Student: The target is an acyl carrier protein from Sneathiella: MDNKTSVLNAIQLLSNILECDPQSLSAEDTIETVAQWDSLNHMRLVLHLEEHLNTRLETEDAMTLFTIPAIAALLKKHSA

The starting antibody Fv, with heavy (HC) and light (LC) chains each numbered sequentially, is: VH: EVQLVESGGGLVQPGGSLRLSCAASGFTFSRYLMSWVRQAPGKGLEWVSVILGDIYINYADSVKGRFTISRHNSKNTLYLQMNSLRAEDTAVYYCARRKAGSDVWGQGTTVTVSS VL: DIVMTQSPSFLSASVGDRVTITCRASQGIYSPVAWYQQKPGKAPKLLIYATSKLHSGVPSRFSGSGSGTEFTLTISSLQPEDFATYYCQQFSESLKYTFGQGTKLEIK

Here is the predicted structure of the unmutated complex.
């Protein structure tokens, strides 16, 4: 999985969780920059990622998911 | 109107403790990432601590182990418990709601640590 | 940890000048940079977020750019109210924040 594809996947996944337009998100977005990205939706994101990847996230990984690139890196790390 | 008002600053001796409060109004407090930022007299801004929800917390290395951030969502209040205070903790302490595009800061509360 | 180093630390300029302030990260960052303006005795005000987006109400003479290790704030035509101290700030994926040391912009 290349970096561009992993970013697009992260955007699609996050936009579904946040119930927002995926075109409103970009590689530069973070929990600070996206209005719908609050504490509740962050918890939903973590749970969805664990279900999608069929694994429990290590505390270190779960504590680094506050940016689009970080989500993308996690998805890339777990891709075959 | 979105407002943040800090309180609890004052004069304290080294080794002492203070608890700062930040009263929030005009927004859904529990949903926002909240932080403390300080500024020593004549110096730059220094991030102190951040909290998202009740469990995602981080601290600057300079305060880790001595300061504790917390929030009481039903009271719309952010706290900073400061223990083992040192002269270098002397600063104006701001609370901030961290959401770019709608970032909000309080007026600050002054903490002076001197013997 | 990321260190953000601003240059210059001090800048003297005239009304109407074009001013550029640089912020360098100690290592490459994926996270965006914010820029704050602060006047004496007042809380900081957000100018730029997400590296290049203007905060609501900020005049269009302010602009931001950059990526990797180098980020810039530009004021295209300096106004009297722009004399202040400017800070860059990065936000990491692990909920850590770092401010640059500041750039004091004074009237020449």
């Amino acid at each position: 999985m290349d970096n561009k594809t992993s970013v697009l996947n992260a955007i699609q996944l996050l936009s579904n969780i946040l119930e927002c337009d995926p075109q409103s998100l970009s590689a530069e977005d973070t929990i600070e920059t996206v209005a719908q990205w609050d504490s509740l939706n962050h918890m939903r994101l973590v749970l969805h990622l664990e279900e999608h990847l069929n694994t429990r996230l290590e505390t270190e990984d779960a504590m680094t998911l506050f940016t689009i690139p970080a989500i993308a890196a996690l998805l890339k790390k777990h891709s075959a | 109107e979105v407002q943040l008002v800090e309180s609890g600053g004052g004069l304290v001796q080294p080794g002492g403790s203070l608890r700062l409060s930040c009263a929030a109004s005009g927004f859904t407090f529990s949903r926002y990432l909240m932080s403390w930022v300080r500024q020593a007299p004549g110096k730059g801004l220094e991030w102190v601590s951040v909290i998202l929800g009740d469990i995602y917390i981080n601290y600057a290395d300079s305060v880790k182990g001595r300061f504790t951030i917390s929030r009481h969502n039903s009271k719309n209040t952010l706290y900073l418990q400061m223990n083992s205070l040192r002269a270098e903790d002397t600063a104006v302490y701001y609370c901030a709601r961290r959401k770019a595009g709608s970032d909000v800061w309080g007026q600050g509360t002054t903490v002076t640590v001197s013997s | 940890d990321i260190v953000m180093t601003q240059s210059p630390s001090f800048l003297s300029a005239s009304v109407g000048d074009r001013v550029t302030i640089t912020c360098r990260a100690s290592q490459g960052i994926y996270s965006p940079v914010a820029w704050y303006q602060q006047k004496p005795g007042k809380a900081p005000k957000l100018l730029i977020y997400a590296t290049s987006k203007l905060h609501s109400g900020v005049p269009s003479r302010f602009s931001g750019s950059g990526s990797g290790t180098e980020f810039t704030l530009t004021i295209s035509s300096l106004q009297p109210e722009d004399f202040a101290t400017y800070y860059c700030q990065q936000f990491s994926e692990s909920l850590k924040y770092t401010f640059g040391q500041g750039t004091k912009l004074e009237i020449k």

Tutor: All structures and effects discussed here are predictions from a model, and real binding may differ.

Student: What happens with HC M34->I and LC L95->M?

Tutor: HC M34 has no stable contact with the target, while LC L95 rests on target F66. The pair is predicted to be advantageous and becomes the working design. HC I34 stays off the target, but LC M95 reaches target M63 as well as F66. A flexible methionine may cover this hydrophobic patch better, though either substitution could be responsible.

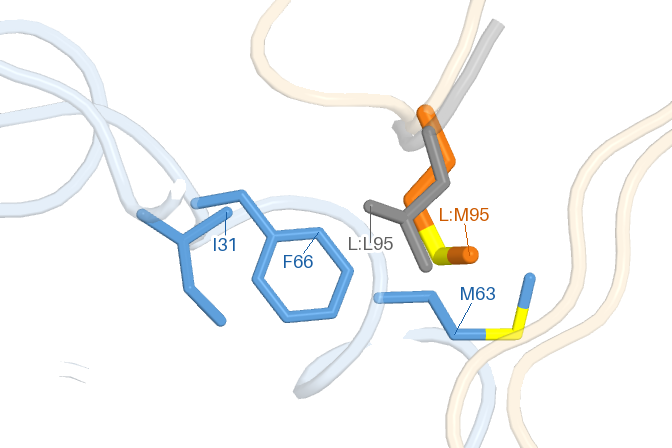
LC L95->M beside target I31, M63 and F66, with the old side chain gray, the new one orange and target residues blue. Here and below, any dashes link polar atoms that lie close in one sampled model; the text follows the consensus of the predictions, so the two can differ.

Student: How about HC L33->P and L52->F with LC E93->G and M95->L?

Tutor: HC L33 touches target I31 and E32, and HC L52 meets S39 and F66. LC E93 lies against target T64, T67 and A70, and LC M95 against M63 and F66. Computed binding goes up, so all four enter the working design. HC F52 adds target I31 and D38, plausibly because its ring fills more space. HC P33 and LC G93 only graze the target. The restored LC L95 keeps both contacts, so reaching target M63 does not require methionine.

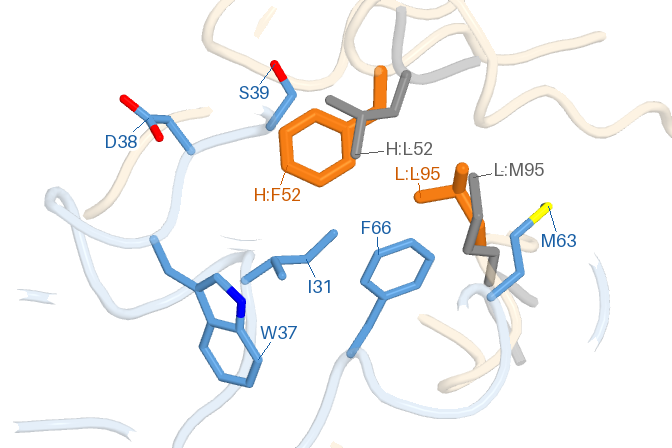
HC L52->F and LC M95->L near target I31, D38, S39, M63 and F66.

Student: What about HC F52->L and Y56->F with LC Y30->L and G93->M?

Tutor: HC F52 has the contacts just described, and HC Y56 spans target H42, T59, A62, M63 and F66. LC Y30 skims target P69, and LC G93 skims M63 through T67. Predicted binding is much weaker. HC L52 loses target I31 and D38, and HC F56 trades T59 and A62 for M43. LC L30 settles on target P69, while LC M93 meets T64, T67 and A70 and forms a backbone hydrogen bond with F66. Those gains may not repay the reduced aromatic coverage.

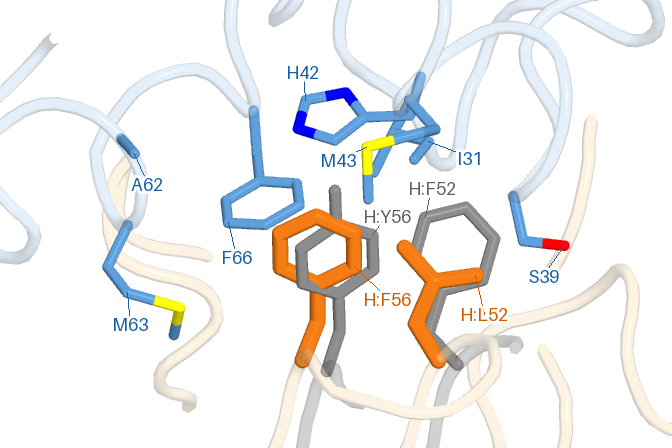
HC Y56->F and F52->L near target I31, S39, H42, M43, A62, M63 and F66.

Student: And HC R31->L and Y56->M with LC L95->I and Y97->L?

Tutor: HC R31 forms a salt bridge with target D38, and LC Y97 hydrogen-bonds to target E32. HC Y56 and LC L95 share target M63 and F66. This mutant is predicted to be very damaging. HC L31 finds target L40 and the S39 backbone but cannot pair with an acid, and LC L97 hardly reaches E32. HC M56 retains only target M63 and F66, and LC I95 only F66. Polar partners and hydrophobic coverage disappear together, so both may matter.

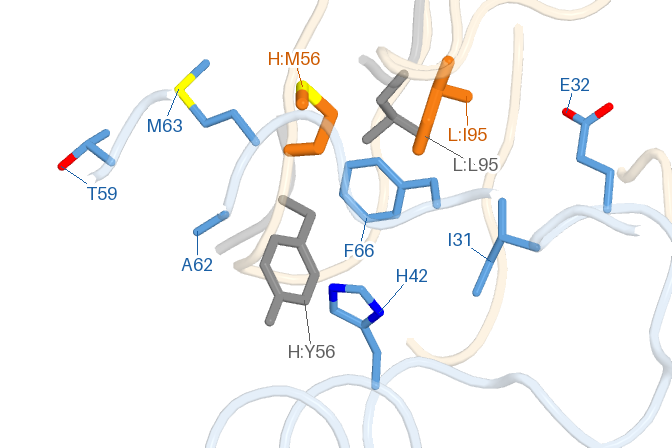
HC Y56->M and LC L95->I near target H42, T59, A62, M63 and F66.

Student: What do HC R31->S, F52->I and G53->H do with LC S31->N?

Tutor: HC R31 and F52 both engage target D38. HC G53 brushes target S39, and LC S31 brushes T30 and T67. Computed binding drops sharply. The mutant has no reliable placement on the target, so its contacts cannot explain the result. Removing both the charge and the ring is one possible cause.

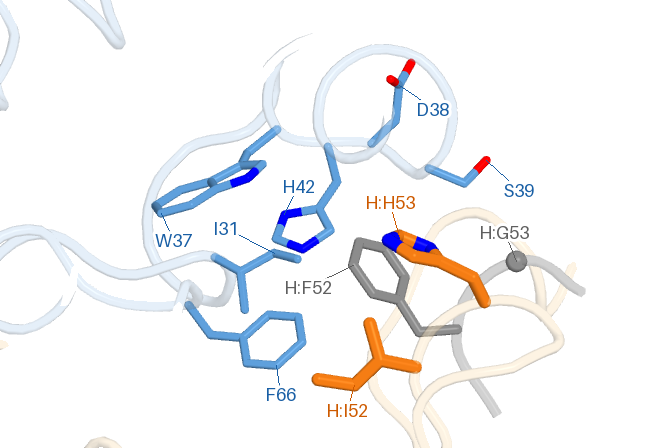
HC F52->I and G53->H with target I31, W37, D38, S39, H42 and F66.

Student: Suppose we take HC N58->Y and LC F91->I.

Tutor: HC N58 is marginally in touch with target M63, whereas LC F91 lies across T30, I31, E32 and F66. The pair is predicted to diminish binding greatly. HC Y58 leans on target M63 and hydrogen-bonds to its backbone, but LC I91 keeps only E32. The smaller, branched side chain probably cannot span what the ring does.

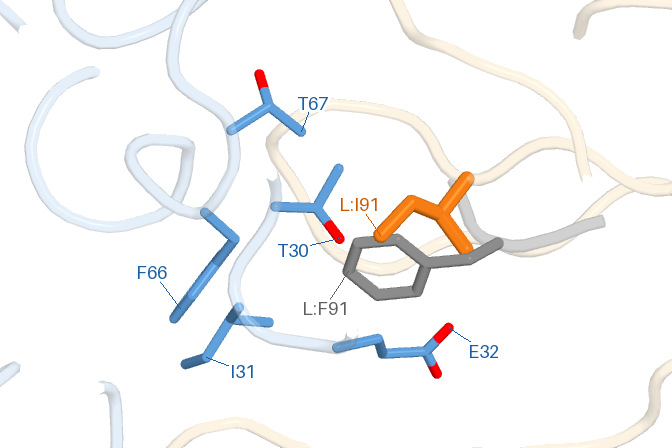
LC F91->I near target T30, I31, E32, F66 and T67.

Student: What of HC G53->E and LC P32->A?

Tutor: HC G53 only just reaches target S39, and LC P32 sits against T30. Predicted binding is weaker. HC E53 hydrogen-bonds to target S39, but the bond from HC S30 to that residue disappears, and LC A32 loosens from T30. The new bond may merely replace an old one while packing suffers.

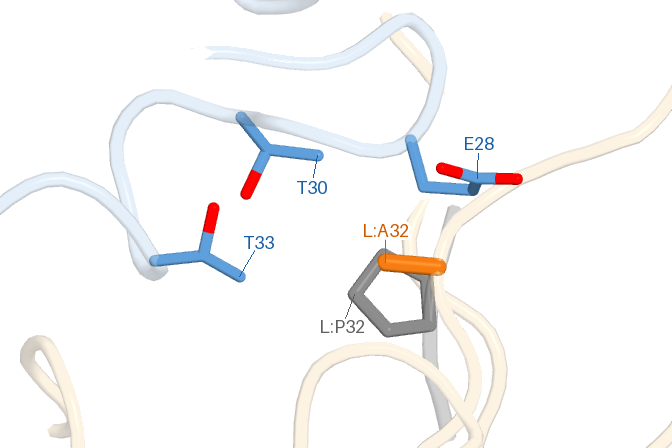
LC P32->A near target E28, T30 and T33.

Student: How do HC I57->R and LC S31->Y fare?

Tutor: Both old residues make only glancing contact, HC I57 with target M63 and LC S31 with T30 and T67. Computed binding goes far down. HC R57 finds no lasting partner, while LC Y31 presses on target T67. Meanwhile HC Y56 loses target H42 and T59, and LC F91 loses F66, suggesting that added bulk disturbs the central fit.

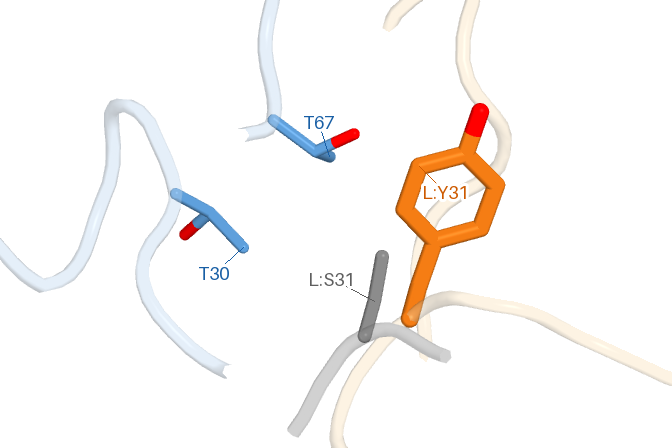
LC S31->Y near target T30 and T67.

Student: And HC I55->L with LC Y97->F?

Tutor: HC I55 grazes target T59, and LC Y97 both touches and hydrogen-bonds to E32. These substitutions are predicted to be damaging. HC L55 has no stable contact. LC F97 still lies against target E32 but lacks the hydroxyl to bond with it, a plausible cost, although the HC substitution may contribute.

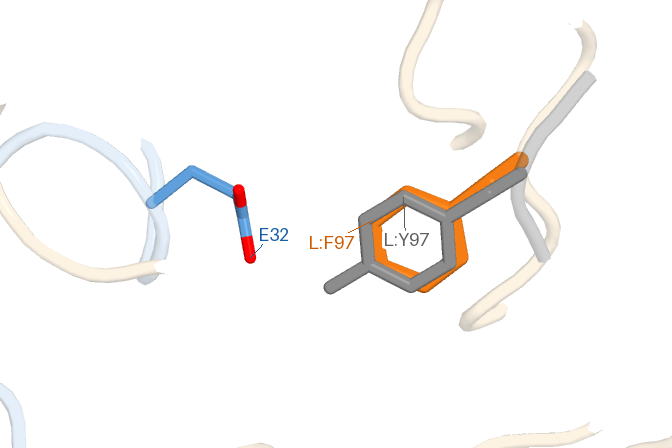
LC Y97->F beside target E32.

Student: What follows from HC S30->N and A100->K?

Tutor: HC S30 has a backbone hydrogen bond to target S39, and HC A100 nestles against T33. The prediction is for much weaker binding. HC N30 loses that bond, and HC K100 exchanges the T33 contact for a backbone bond with target E32. HC Y56 also lets go of target H42 and T59, so the long lysine may shift the whole fit.

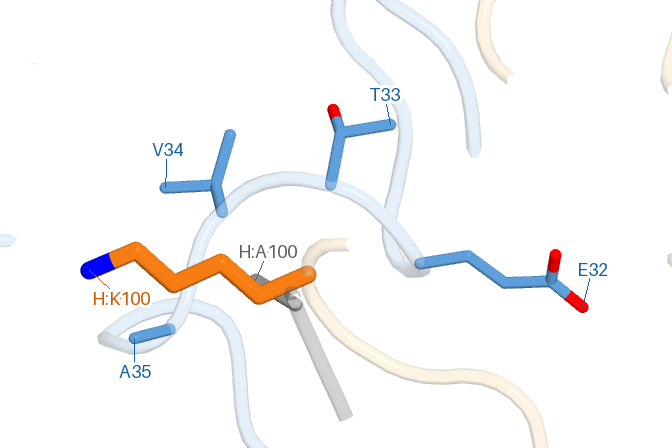
HC A100->K near target E32, T33, V34 and A35.

Student: What about HC Y56->L and R98->K?

Tutor: HC Y56 covers the target helices from H42 to F66, and HC R98 forms a salt bridge with target E32. Computed binding falls steeply. HC L56 holds only target M63 and F66, and HC K98 scarcely meets E32. Positive charge alone seems insufficient, perhaps because lysine lacks arginine's reach and broad bonding group, but the lost ring could explain the fall too.

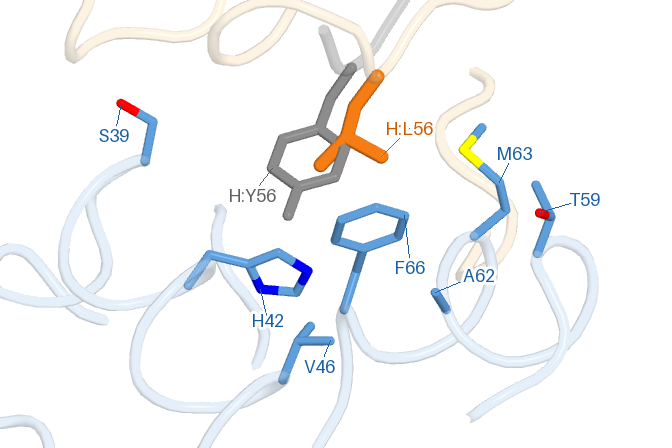
HC Y56->L near target H42, T59, A62, M63 and F66.

Student: And HC F52->L, K99->I and A100->K with LC F91->Y?

Tutor: HC F52 and LC F91 share target I31 and F66, while HC K99 touches A35 and HC A100 touches T33. The combination is predicted to be highly damaging. HC I99 and K100 keep those partners, with the lysine again bonding to target E32 through the backbone. However, HC L52 gives up target I31 and D38, and LC Y91 touches only T30 and T33. Uncovering hydrophobic target I31 is a likely cost.

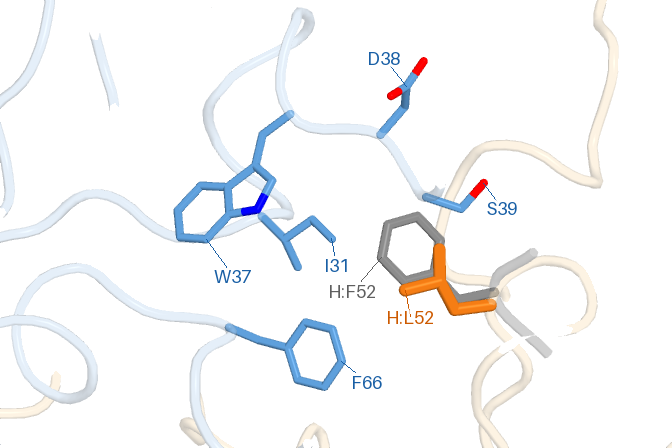
HC F52->L near target I31, W37, D38, S39 and F66.

Student: What do LC S31->T and H55->A do?

Tutor: LC S31 skims target T30 and T67, and LC H55 makes no regular contact. They are predicted to boost binding, and both join the working design. LC T31 still only skims, and LC A55 stays off the target. Elsewhere, HC R31 and R98 gain hydrogen bonds to the backbones of target S39 and E32, respectively, and HC Y32 meets D38. The benefit may be indirect, since the substituted residues' own contacts do not explain it.

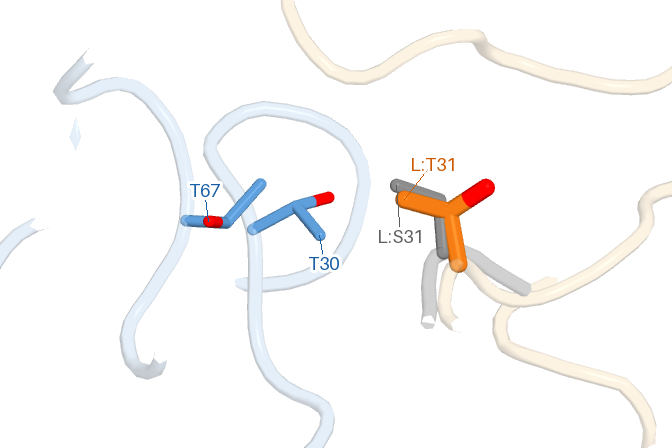
LC S31->T near target T30 and T67.

Student: How about HC Y56->I and LC Y97->D?

Tutor: HC Y56 still spreads across the target helices, and LC Y97 bonds to target E32. Predicted binding becomes far weaker. HC I56 keeps only target M63 and F66, as methionine and leucine do there. LC D97 puts a negative charge beside target E32, which probably repels it.

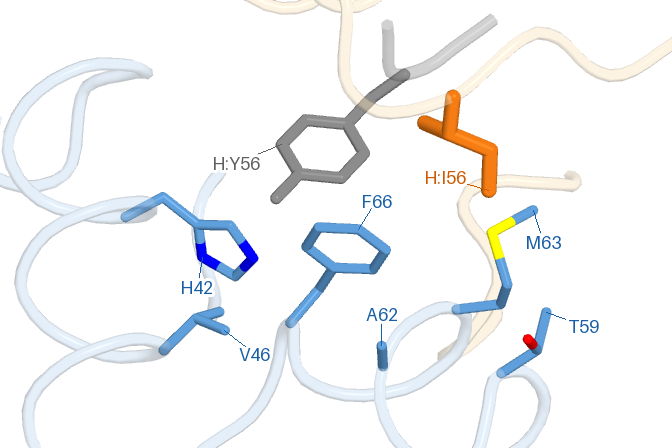
HC Y56->I near target H42, V46, T59, A62, M63 and F66.

Student: And HC F52->M with A100->K?

Tutor: HC F52 contacts target I31, D38, S39 and F66, and HC A100 contacts T33 and A35. Computed binding goes down a long way. HC M52 loses target D38, while HC K100 loses A35 and gains the backbone bond with E32. HC Y56 releases target H42, T59 and A62. The H42 and T59 contacts vanish in every mutant with this lysine, hinting that it fits poorly, though it never appears alone.

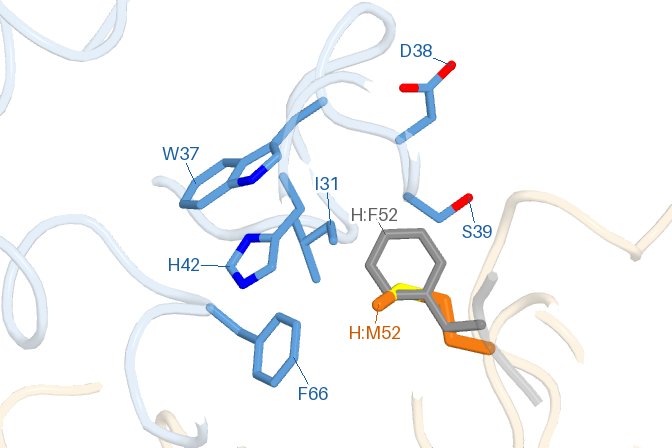
HC F52->M near target I31, W37, D38, S39, H42 and F66.

Student: Which design is best overall?

Tutor: The working design, carrying HC L33->P, M34->I and L52->F with LC S31->T, H55->A and E93->G. Its predicted binding is much stronger than the starting design's, and its interface is modelled with confidence.

Its sequence is: VH: EVQLVESGGGLVQPGGSLRLSCAASGFTFSRYPISWVRQAPGKGLEWVSVIFGDIYINYADSVKGRFTISRHNSKNTLYLQMNSLRAEDTAVYYCARRKAGSDVWGQGTTVTVSS VL: DIVMTQSPSFLSASVGDRVTITCRASQGIYTPVAWYQQKPGKAPKLLIYATSKLASGVPSRFSGSGSGTEFTLTISSLQPEDFATYYCQQFSGSLKYTFGQGTKLEIK

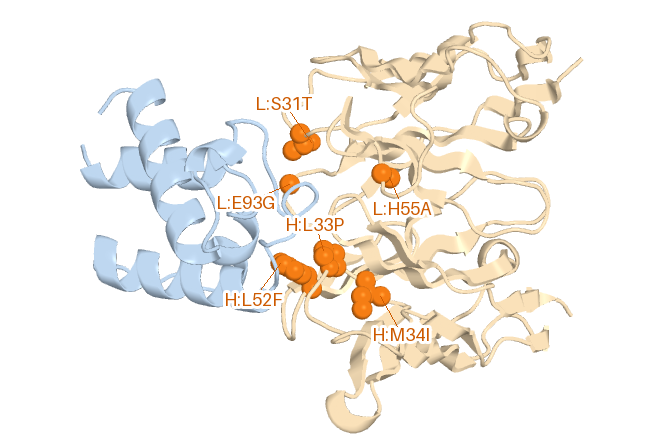
The whole final complex, with the target pale blue, the binder pale orange and side chains that differ from the start as orange spheres.

Student: So what does this target want from a binder?

Tutor: The predictions favor aromatic rings around target F66: phenylalanines at HC 52 and LC 91 that also cover target I31, and tyrosine at HC 56 extending to target H42, T59, A62 and M63. Leucine or methionine at LC 95 completes that patch. They also favor partners for the target's acids, with HC R31 at D38 and both HC R98 and the LC Y97 hydroxyl at E32. Compact residues suit HC 100 and LC 31.

They disfavor replacing those rings with aliphatic side chains, removing either tyrosine's hydroxyl, placing an acid near target E32, or adding peripheral bulk at the expense of central contacts. Because substitutions always come in groups here, each individual preference remains an inference.